# Nanobody mutations against a lipocalin-like domain

An arginine on one of the target's strands met the starting nanobody's third binding loop (CDR3) through both a salt bridge and hydrogen bonds to the loop's backbone. Around it lay hydrophobic strand residues and several acidic side chains. The target was a lipocalin-like domain-containing protein from Alphaproteobacteria. All structures here were modeled, and all binding outcomes were predicted rather than measured.

Target sequence: MASPVSGGWHRIETREEFVDAFADKPLVDEGIHFILTADGRISGSVDKQPFSGKWYWSDGYFCRTVCLDGEDLGQDCEIIERRGYQMRYTREKGSGDTSIVEIKLP

Starting nanobody (VHH): QVQLVESGGGLVQPGGSLRLSCAASGFTFSHYAMNWVRQPPGKGLEWVSGIGAFGNVKTYADSVEGRFTIIRDNDKKMVYLQMTSLKTEDTAVYYCARESKISLFSPGRYLDVEGQGTQVTVSS

A model of the two together, with the target as the first chain:
Amino acid sequence: MASPVSGGWHRIETREEFVDAFADKPLVDEGIHFILTADGRISGSVDKQPFSGKWYWSDGYFCRTVCLDGEDLGQDCEIIERRGYQMRYTREKGSGDTSIVEIKLP
Amino acid sequence: QVQLVESGGGLVQPGGSLRLSCAASGFTFSHYAMNWVRQPPGKGLEWVSGIGAFGNVKTYADSVEGRFTIIRDNDKKMVYLQMTSLKTEDTAVYYCARESKISLFSPGRYLDVEGQGTQVTVSS
């Protein structure tokens, strides 16, 4: 599962690849869990507060908006990478912060 | 429970330097972006600087860029703010803040301010 170029991380370049890897699977890290549906919806919880949103794929980026407690939090587009069950995302089309979540296995 | 303990403030003359420290506990420090915010006398909170969880991205408010440096040490669970060329306008209580994971889905910064802060006074 290791990427031959990036020390095990593989950049997801297409919508189809993203959906195959991460759609309809619980994604978790400390303080957050969420699901991205194949049809472009987001649902989850952060620090026990529910949120929802929408995502789409554009030119090699995962783009999304989220509402938390009735407030629209705006849009961002992110680079997505995979390593095994881990998803690494880098905000602002790669210029922003990097974080990791994992697919929660049954 | 999340704990953030700021220290290193003090009284300094204009043009001086200080280094603020923030000791973190009660959460997986290396998983969270961290920030400094400040509250000048009689004013609301003002964002100062931020650093990504891996230390790969550092950002600064225009008013401090070139004078302040944010640093993190994930092994020691510390964040620092190195301040130089201090001005009277930098007088404030400084807080470190953990960035909410909702920031994954927001272009803005959602910050948890938990500590008591550390007073920086720049006085001629």

Numbering is sequential along each chain and follows no antibody scheme. Target residues are labeled as such, and all others belong to the binder.

## Methionine in place of Leu104

When methionine in place of Leu104 was modeled, the complex was essentially unaffected. This CDR3 side chain traded packing on target Phe34 for target Ile32, while keeping its contact with target Tyr89 and its backbone hydrogen bond to target Arg64. One hydrophobic contact apparently substituted for another, and the starting design remained the running best.

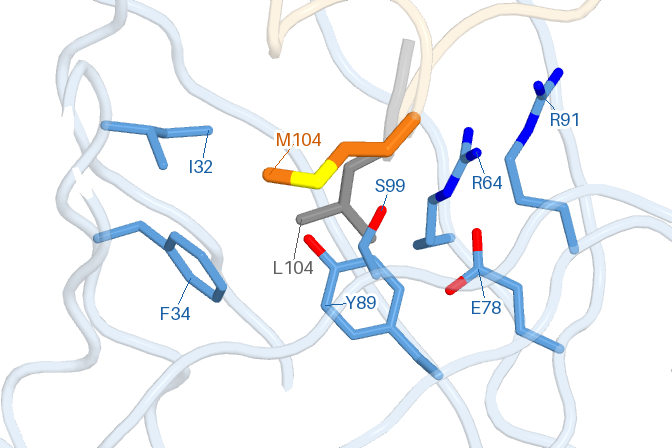
Methionine (orange) in place of Leu104 (gray), with target residues in blue, including Ile32, Phe34, Arg64 and Tyr89. Here and below, any dashes link polar atoms that lie close in one sampled model; only those that persist from model to model count as bonds in the text.

## Arginine in place of Tyr110

From what the model said, arginine in place of Tyr110 likely had no effect on binding. Late in CDR3, the tyrosine had rested against target Leu73, whereas arginine lay against target Leu68 and formed a salt bridge with target Glu71. The new pairing may only have repaid the lost aromatic packing, and the mutation was not kept.

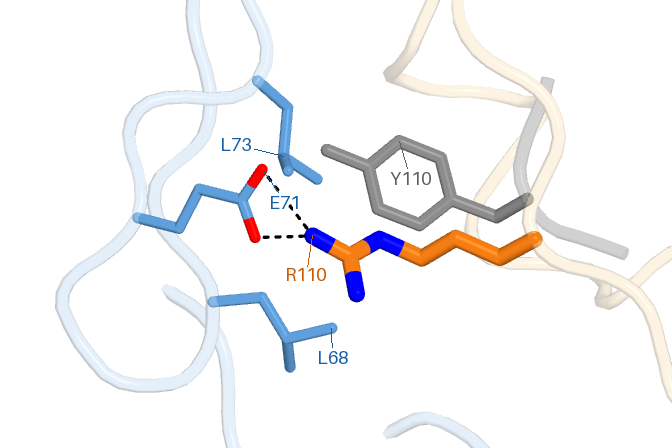
Arginine in place of Tyr110, with target Leu68, Glu71 and Leu73.

## Leucine in place of Phe54, threonine in place of Pro107

With leucine in place of Phe54 and threonine in place of Pro107, predicted affinity rose. In CDR2, leucine kept the contact with target Thr98 but no longer reached target Ile100. In CDR3, threonine still touched target Gly74 and added a backbone-to-backbone hydrogen bond with target Leu73. Unlike proline, threonine has a backbone NH to donate, which may have helped, although neither mutation was tested alone. Both entered the running best.

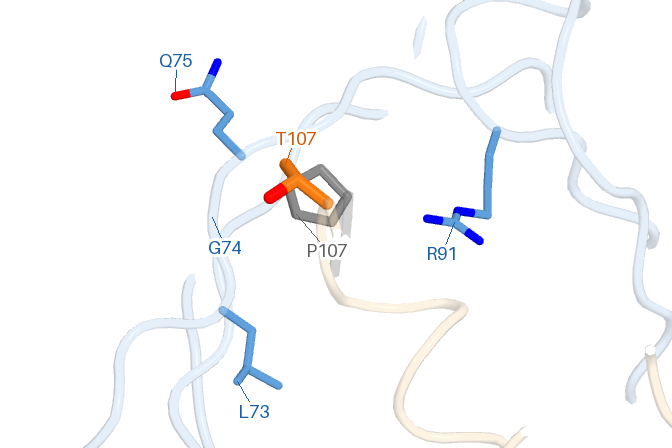
Threonine in place of Pro107, with target Leu73, Gly74, Gln75 and Arg91.

## Glutamine in place of Leu104

Following the introduction of glutamine in place of Leu104, the complex showed greatly improved predicted binding. Leucine had only packed against target Tyr89 and Ser99. Glutamine hydrogen-bonded to both and also lay against target Arg91. Its amide probably suited the hydroxyl groups there, enough to outweigh the loss of the salt bridge between Glu99 and target Arg91. This variant became the running best.

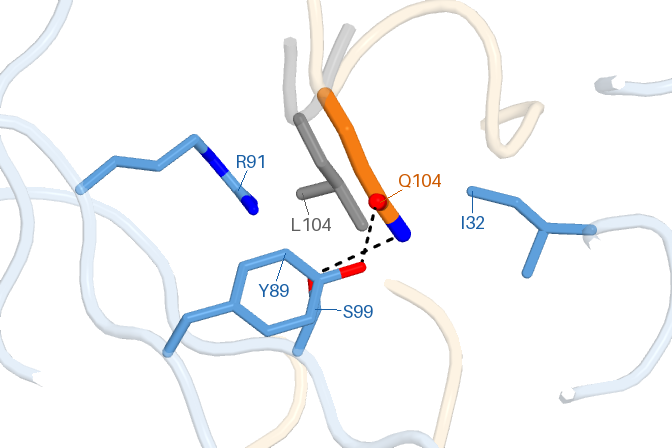
Glutamine in place of Leu104, with target Ile32, Tyr89, Arg91 and Ser99.

## Glutamate in place of Thr28, asparagine in place of Gly52

Per the calculations, glutamate in place of Thr28 with asparagine in place of Gly52 appeared to compromise binding severely. In CDR1, threonine's side-chain hydrogen bond to target Glu30 gave way to a close approach of negative charges. In CDR2, asparagine gained a hydrogen bond to target Asp97. Charge repulsion was a plausible cause, but crowding at position 52 could also have contributed. Neither mutation was kept.

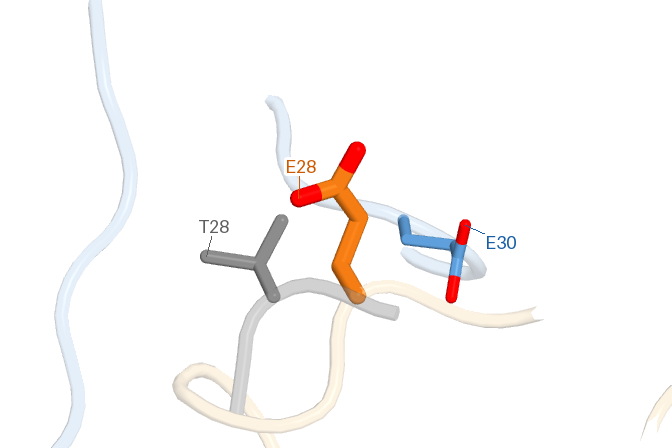
Glutamate in place of Thr28, with target Glu30.

## Leucine in place of Tyr32

With leucine in place of Tyr32, the binder was predicted to grip the target far worse. The CDR1 tyrosine had both hydrogen-bonded to and packed against target Glu30. Leucine, shorter and lacking a hydroxyl, made no lasting contact, and Lys101 switched its salt bridge from target Asp29 to target Asp47. The hold on this acidic patch seemed to loosen, and tyrosine stayed.

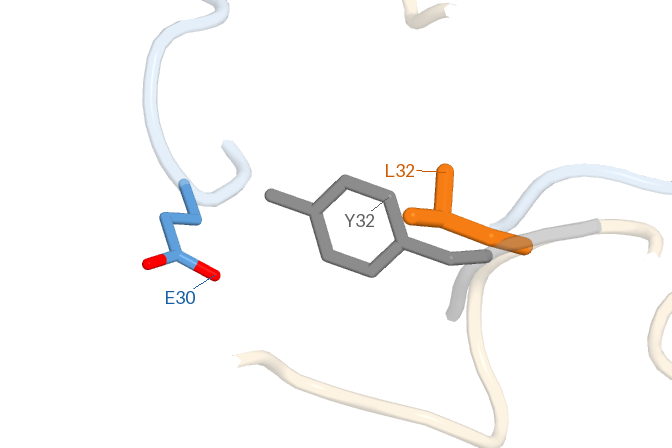
Leucine in place of Tyr32, with target Glu30.

## Tyrosine in place of Lys101

When tyrosine in place of Lys101 was modeled, the complex was strongly destabilized. This CDR3 lysine had formed a salt bridge with target Asp29 and a hydrogen bond to the backbone of target Glu30. Tyrosine hydrogen-bonded to the same aspartate and lay across target Asp29, Glu30 and Ile32, but a neutral ring apparently could not replace the positive charge. Lysine was retained.

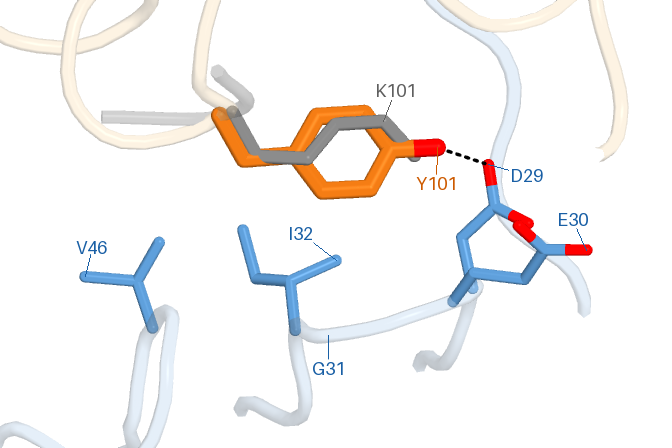
Tyrosine in place of Lys101, with target residues including Asp29, Glu30 and Ile32.

## Leucine in place of His31, histidine in place of Asn56

According to the model, leucine in place of His31 with histidine in place of Asn56 likely diminished binding sharply. Position 31 in CDR1 lost its hydrogen bond to target Asp29 and merely leaned on target Glu30. Position 56 in CDR2 lost only a glancing contact with target Thr98. Removing a polar partner from the acidic patch seemed the likelier cause, though the mutations were not separated. Both were dropped.

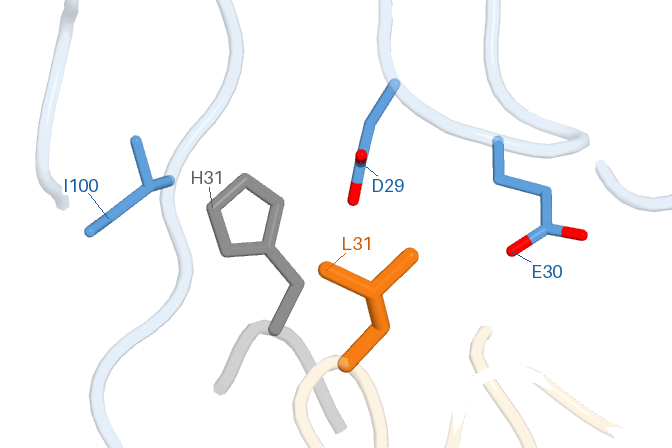
Leucine in place of His31, with target Asp29, Glu30 and Ile100.

## Arginine in place of Gly108

With arginine introduced in place of Gly108, computed affinity rose. Neither residue made a persistent contact with the target from this CDR3 position. Elsewhere the loop's contacts shifted: Phe105 gained packing on target Tyr89, for example, and Gln104 lost its backbone bond to target Arg64. The contacts did not explain the gain, although added positive charge might suit an acidic site. The variant became the running best.

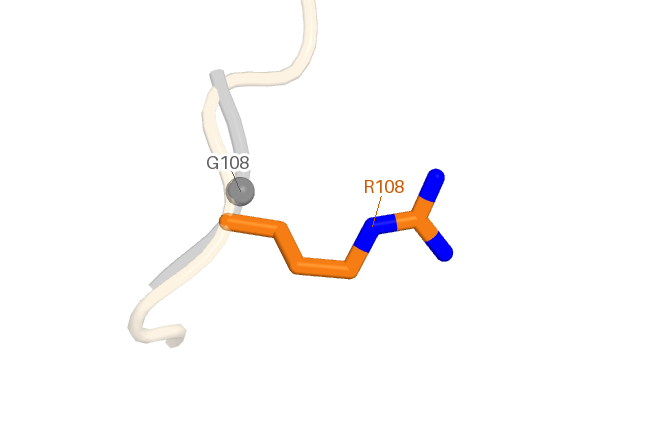
Arginine in place of Gly108, with no target residue close enough to be drawn.

## Tyrosine in place of Gln104

Following the introduction of tyrosine in place of Gln104, the modeled complex showed impaired binding. The ring packed broadly, on target Tyr89, Arg91, Asp97, Thr98 and Ser99, and its hydroxyl bonded to the backbone of target Thr98. However, glutamine's hydrogen bonds to target Tyr89 and Ser99 disappeared, and these were probably worth more than the wider packing. Glutamine stayed.

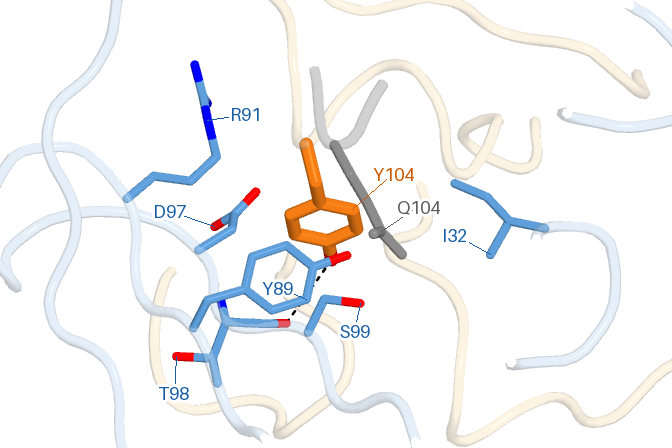
Tyrosine in place of Gln104, with target residues including Tyr89, Arg91, Thr98 and Ser99.

## Histidine in place of Gly52

Per the prediction, histidine in place of Gly52 appeared to compromise binding. Glycine had only grazed target Asp97, while histidine pressed against target Gly96 and Asp97. No contact was lost, so the cause was uncertain, but this result and the earlier asparagine variant both fitted a shortage of room. The mutation was not kept.

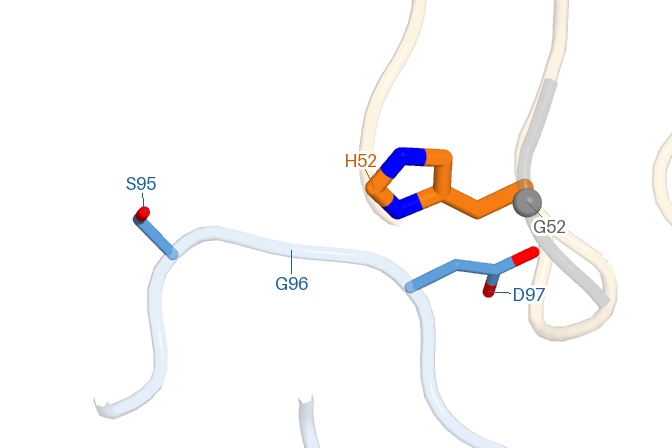
Histidine in place of Gly52, with target Ser95, Gly96 and Asp97.

## Glycine in place of Val57

With glycine in place of Val57, the modeled binder gripped the target worse. The CDR2 valine had sat against target Gly96, whereas glycine scarcely brushed target Asp97. Removing the side chain probably sacrificed a close fit against the target's backbone and may have made the loop more flexible. Valine was retained.

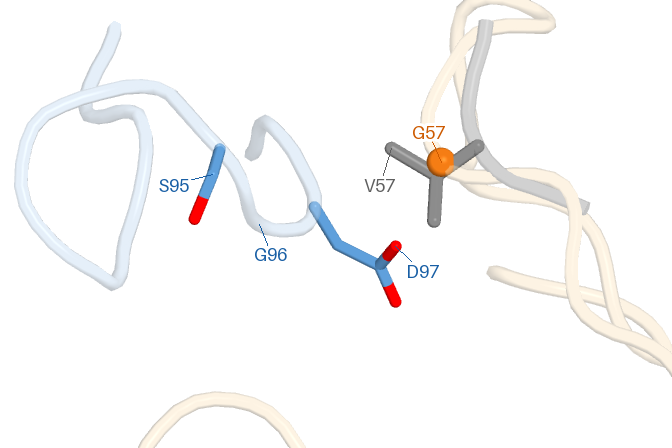
Glycine in place of Val57, with target Ser95, Gly96 and Asp97.

## Glycine in place of Ala53, threonine in place of Val57

When glycine in place of Ala53 and threonine in place of Val57 were modeled together, the complex was about as stable as before. Position 53 lost a marginal contact with target Thr98. Threonine, branched like valine, preserved the packing on target Gly96 and added packing and a hydrogen bond to target Asp97. Shape may have mattered more than polarity here, or the two mutations may have offset each other. The running best was unchanged.

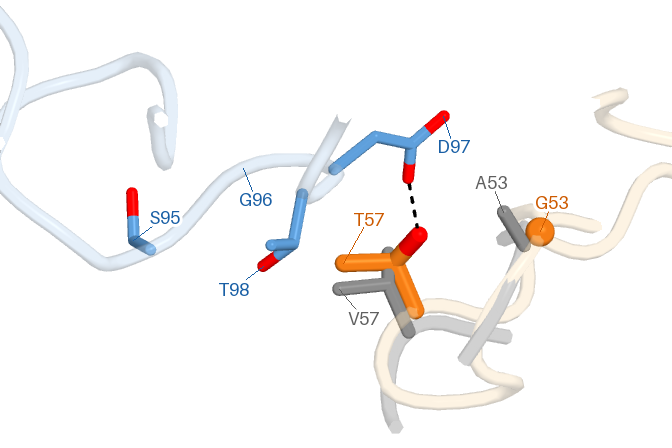
Threonine in place of Val57 and glycine in place of Ala53, with target Ser95, Gly96, Asp97 and Thr98.

## Arginine in place of Leu54, leucine in place of Ser103

From what the model said, arginine in place of Leu54 with leucine in place of Ser103 likely diminished binding greatly. Position 54 still rested on target Thr98, but position 103 lost its backbone hydrogen bond to target Arg91, and neighboring Gln104 stopped packing on target Ser99. The bulkier leucine may have displaced CDR3, although the arginine could not be ruled out as a cause. Both were dropped.

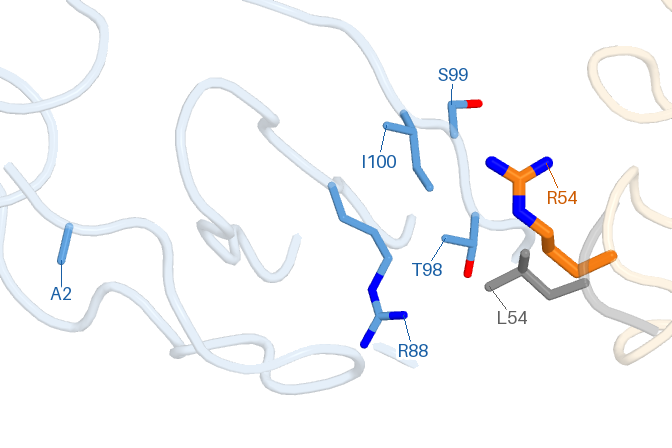
Arginine in place of Leu54, with target residues including Arg88, Thr98 and Ile100.

## Arginine in place of Gln104

With arginine introduced in place of Gln104, predicted affinity fell steeply. Arginine gave up the hydrogen bonds to target Tyr89 and Ser99 and formed a salt bridge with target Asp29, which lost its contacts with His31. The new charge pair seemed to compete for a partner the binder already held. The mutation was not carried forward.

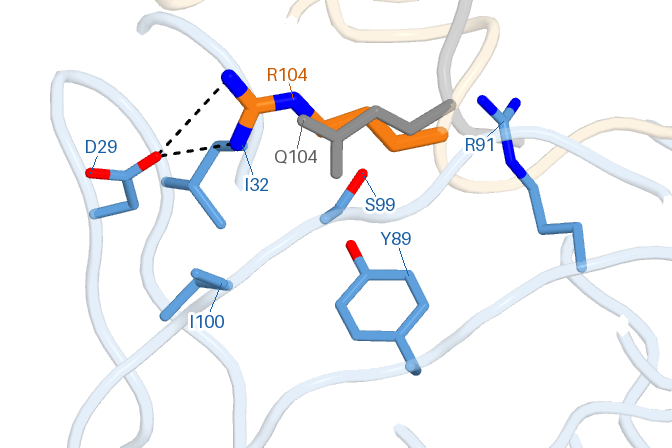
Arginine in place of Gln104, with target residues including Asp29, Ile32, Tyr89 and Ser99.

## Glutamate in place of Phe27

Following the introduction of glutamate in place of Phe27, the complex showed roughly unchanged predicted binding. This CDR1 phenylalanine had only skimmed target Glu30, and glutamate made no stable contact. The position probably lay too far toward the edge of the interface for its charge to matter. The running best kept phenylalanine.

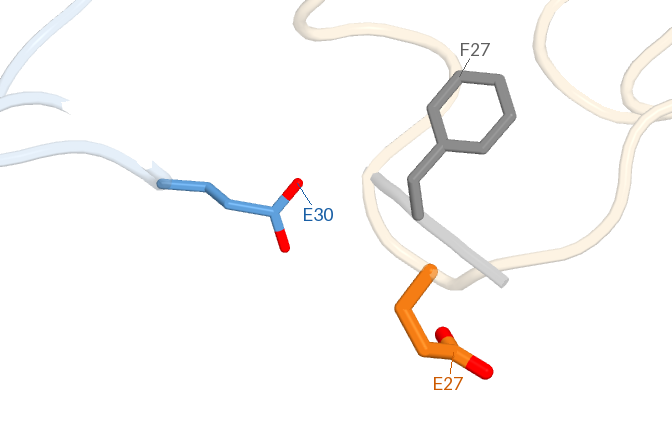
Glutamate in place of Phe27, with target Glu30.

## Tyrosine in place of Ala53

Per the calculations, tyrosine in place of Ala53 appeared to compromise binding badly. Alanine had hardly reached target Thr98, while tyrosine spread along target Thr98, Ser99 and Ile100. Contacts alone did not account for so large a drop, but a bulky ring may have hindered CDR2 from settling against this strand. Alanine stayed.

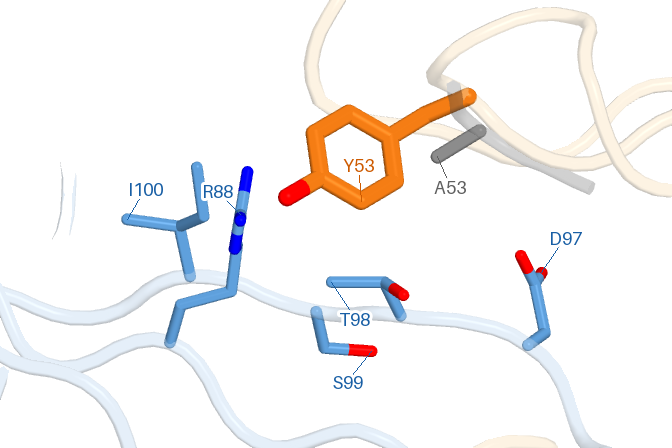
Tyrosine in place of Ala53, with target residues including Thr98, Ser99 and Ile100.

## Valine in place of Gln104

With valine in place of Gln104, the binder was predicted to grip the target worse. Valine touched target Tyr89 and made a backbone hydrogen bond to target Arg64, much as the original leucine had. Its side chain could not hydrogen-bond to target Tyr89 or Ser99, and extra packing by Ile102 and Phe105 apparently did not compensate. Glutamine was retained.

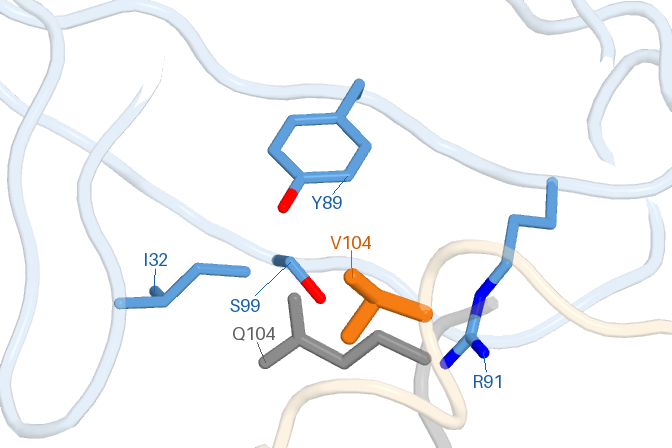
Valine in place of Gln104, with target Ile32, Tyr89, Arg91 and Ser99.

## The final design

The best design overall carried leucine in place of Phe54, glutamine in place of Leu104, threonine in place of Pro107 and arginine in place of Gly108. It was predicted to bind far better than the starting nanobody, and its interface was modeled with confidence.

Final sequence: QVQLVESGGGLVQPGGSLRLSCAASGFTFSHYAMNWVRQPPGKGLEWVSGIGALGNVKTYADSVEGRFTIIRDNDKKMVYLQMTSLKTEDTAVYYCARESKISQFSTRRYLDVEGQGTQVTVSS

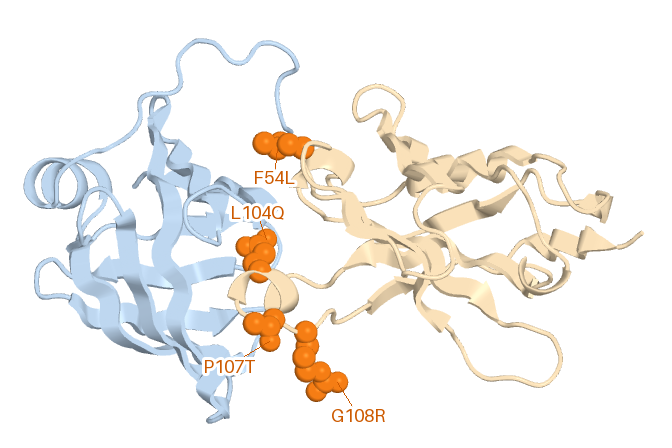
The whole final complex, with the target in pale blue, the binder in pale orange and the side chains that differ from the start as orange spheres.

## What the predictions favored against this target

The clearest preference was for glutamine at position 104, a neutral side chain able to hydrogen-bond with target Tyr89 and Ser99. Aliphatic, aromatic and positively charged alternatives fared worse. Around it, the backbones of Ser103, Gln104 and Ser106 held target Arg91. Ile102 and Phe105 covered hydrophobic surface, including target Val46, Phe51 and Leu68, although neither binder position was varied.

At target Asp29 and Glu30, the predictions favored a positive charge at Lys101 and a hydrogen-bonding ring at Tyr32. Paired mutations gave weaker support for the polar side chains of Thr28 and His31. In CDR2, they favored small residues at positions 52 and 53 and a compact branched side chain at 57. Arg108 improved predicted binding without a lasting contact, while Leu54 and Thr107 could be credited only as a pair.

The changes to avoid were adding bulk at positions 52 and 53, removing partners of the acidic patch and, less certainly, placing an acid at position 28 or disturbing the backbone bond of Ser103. Extra packing or a new salt bridge did not by itself improve predicted binding, especially when it displaced existing hydrogen bonds.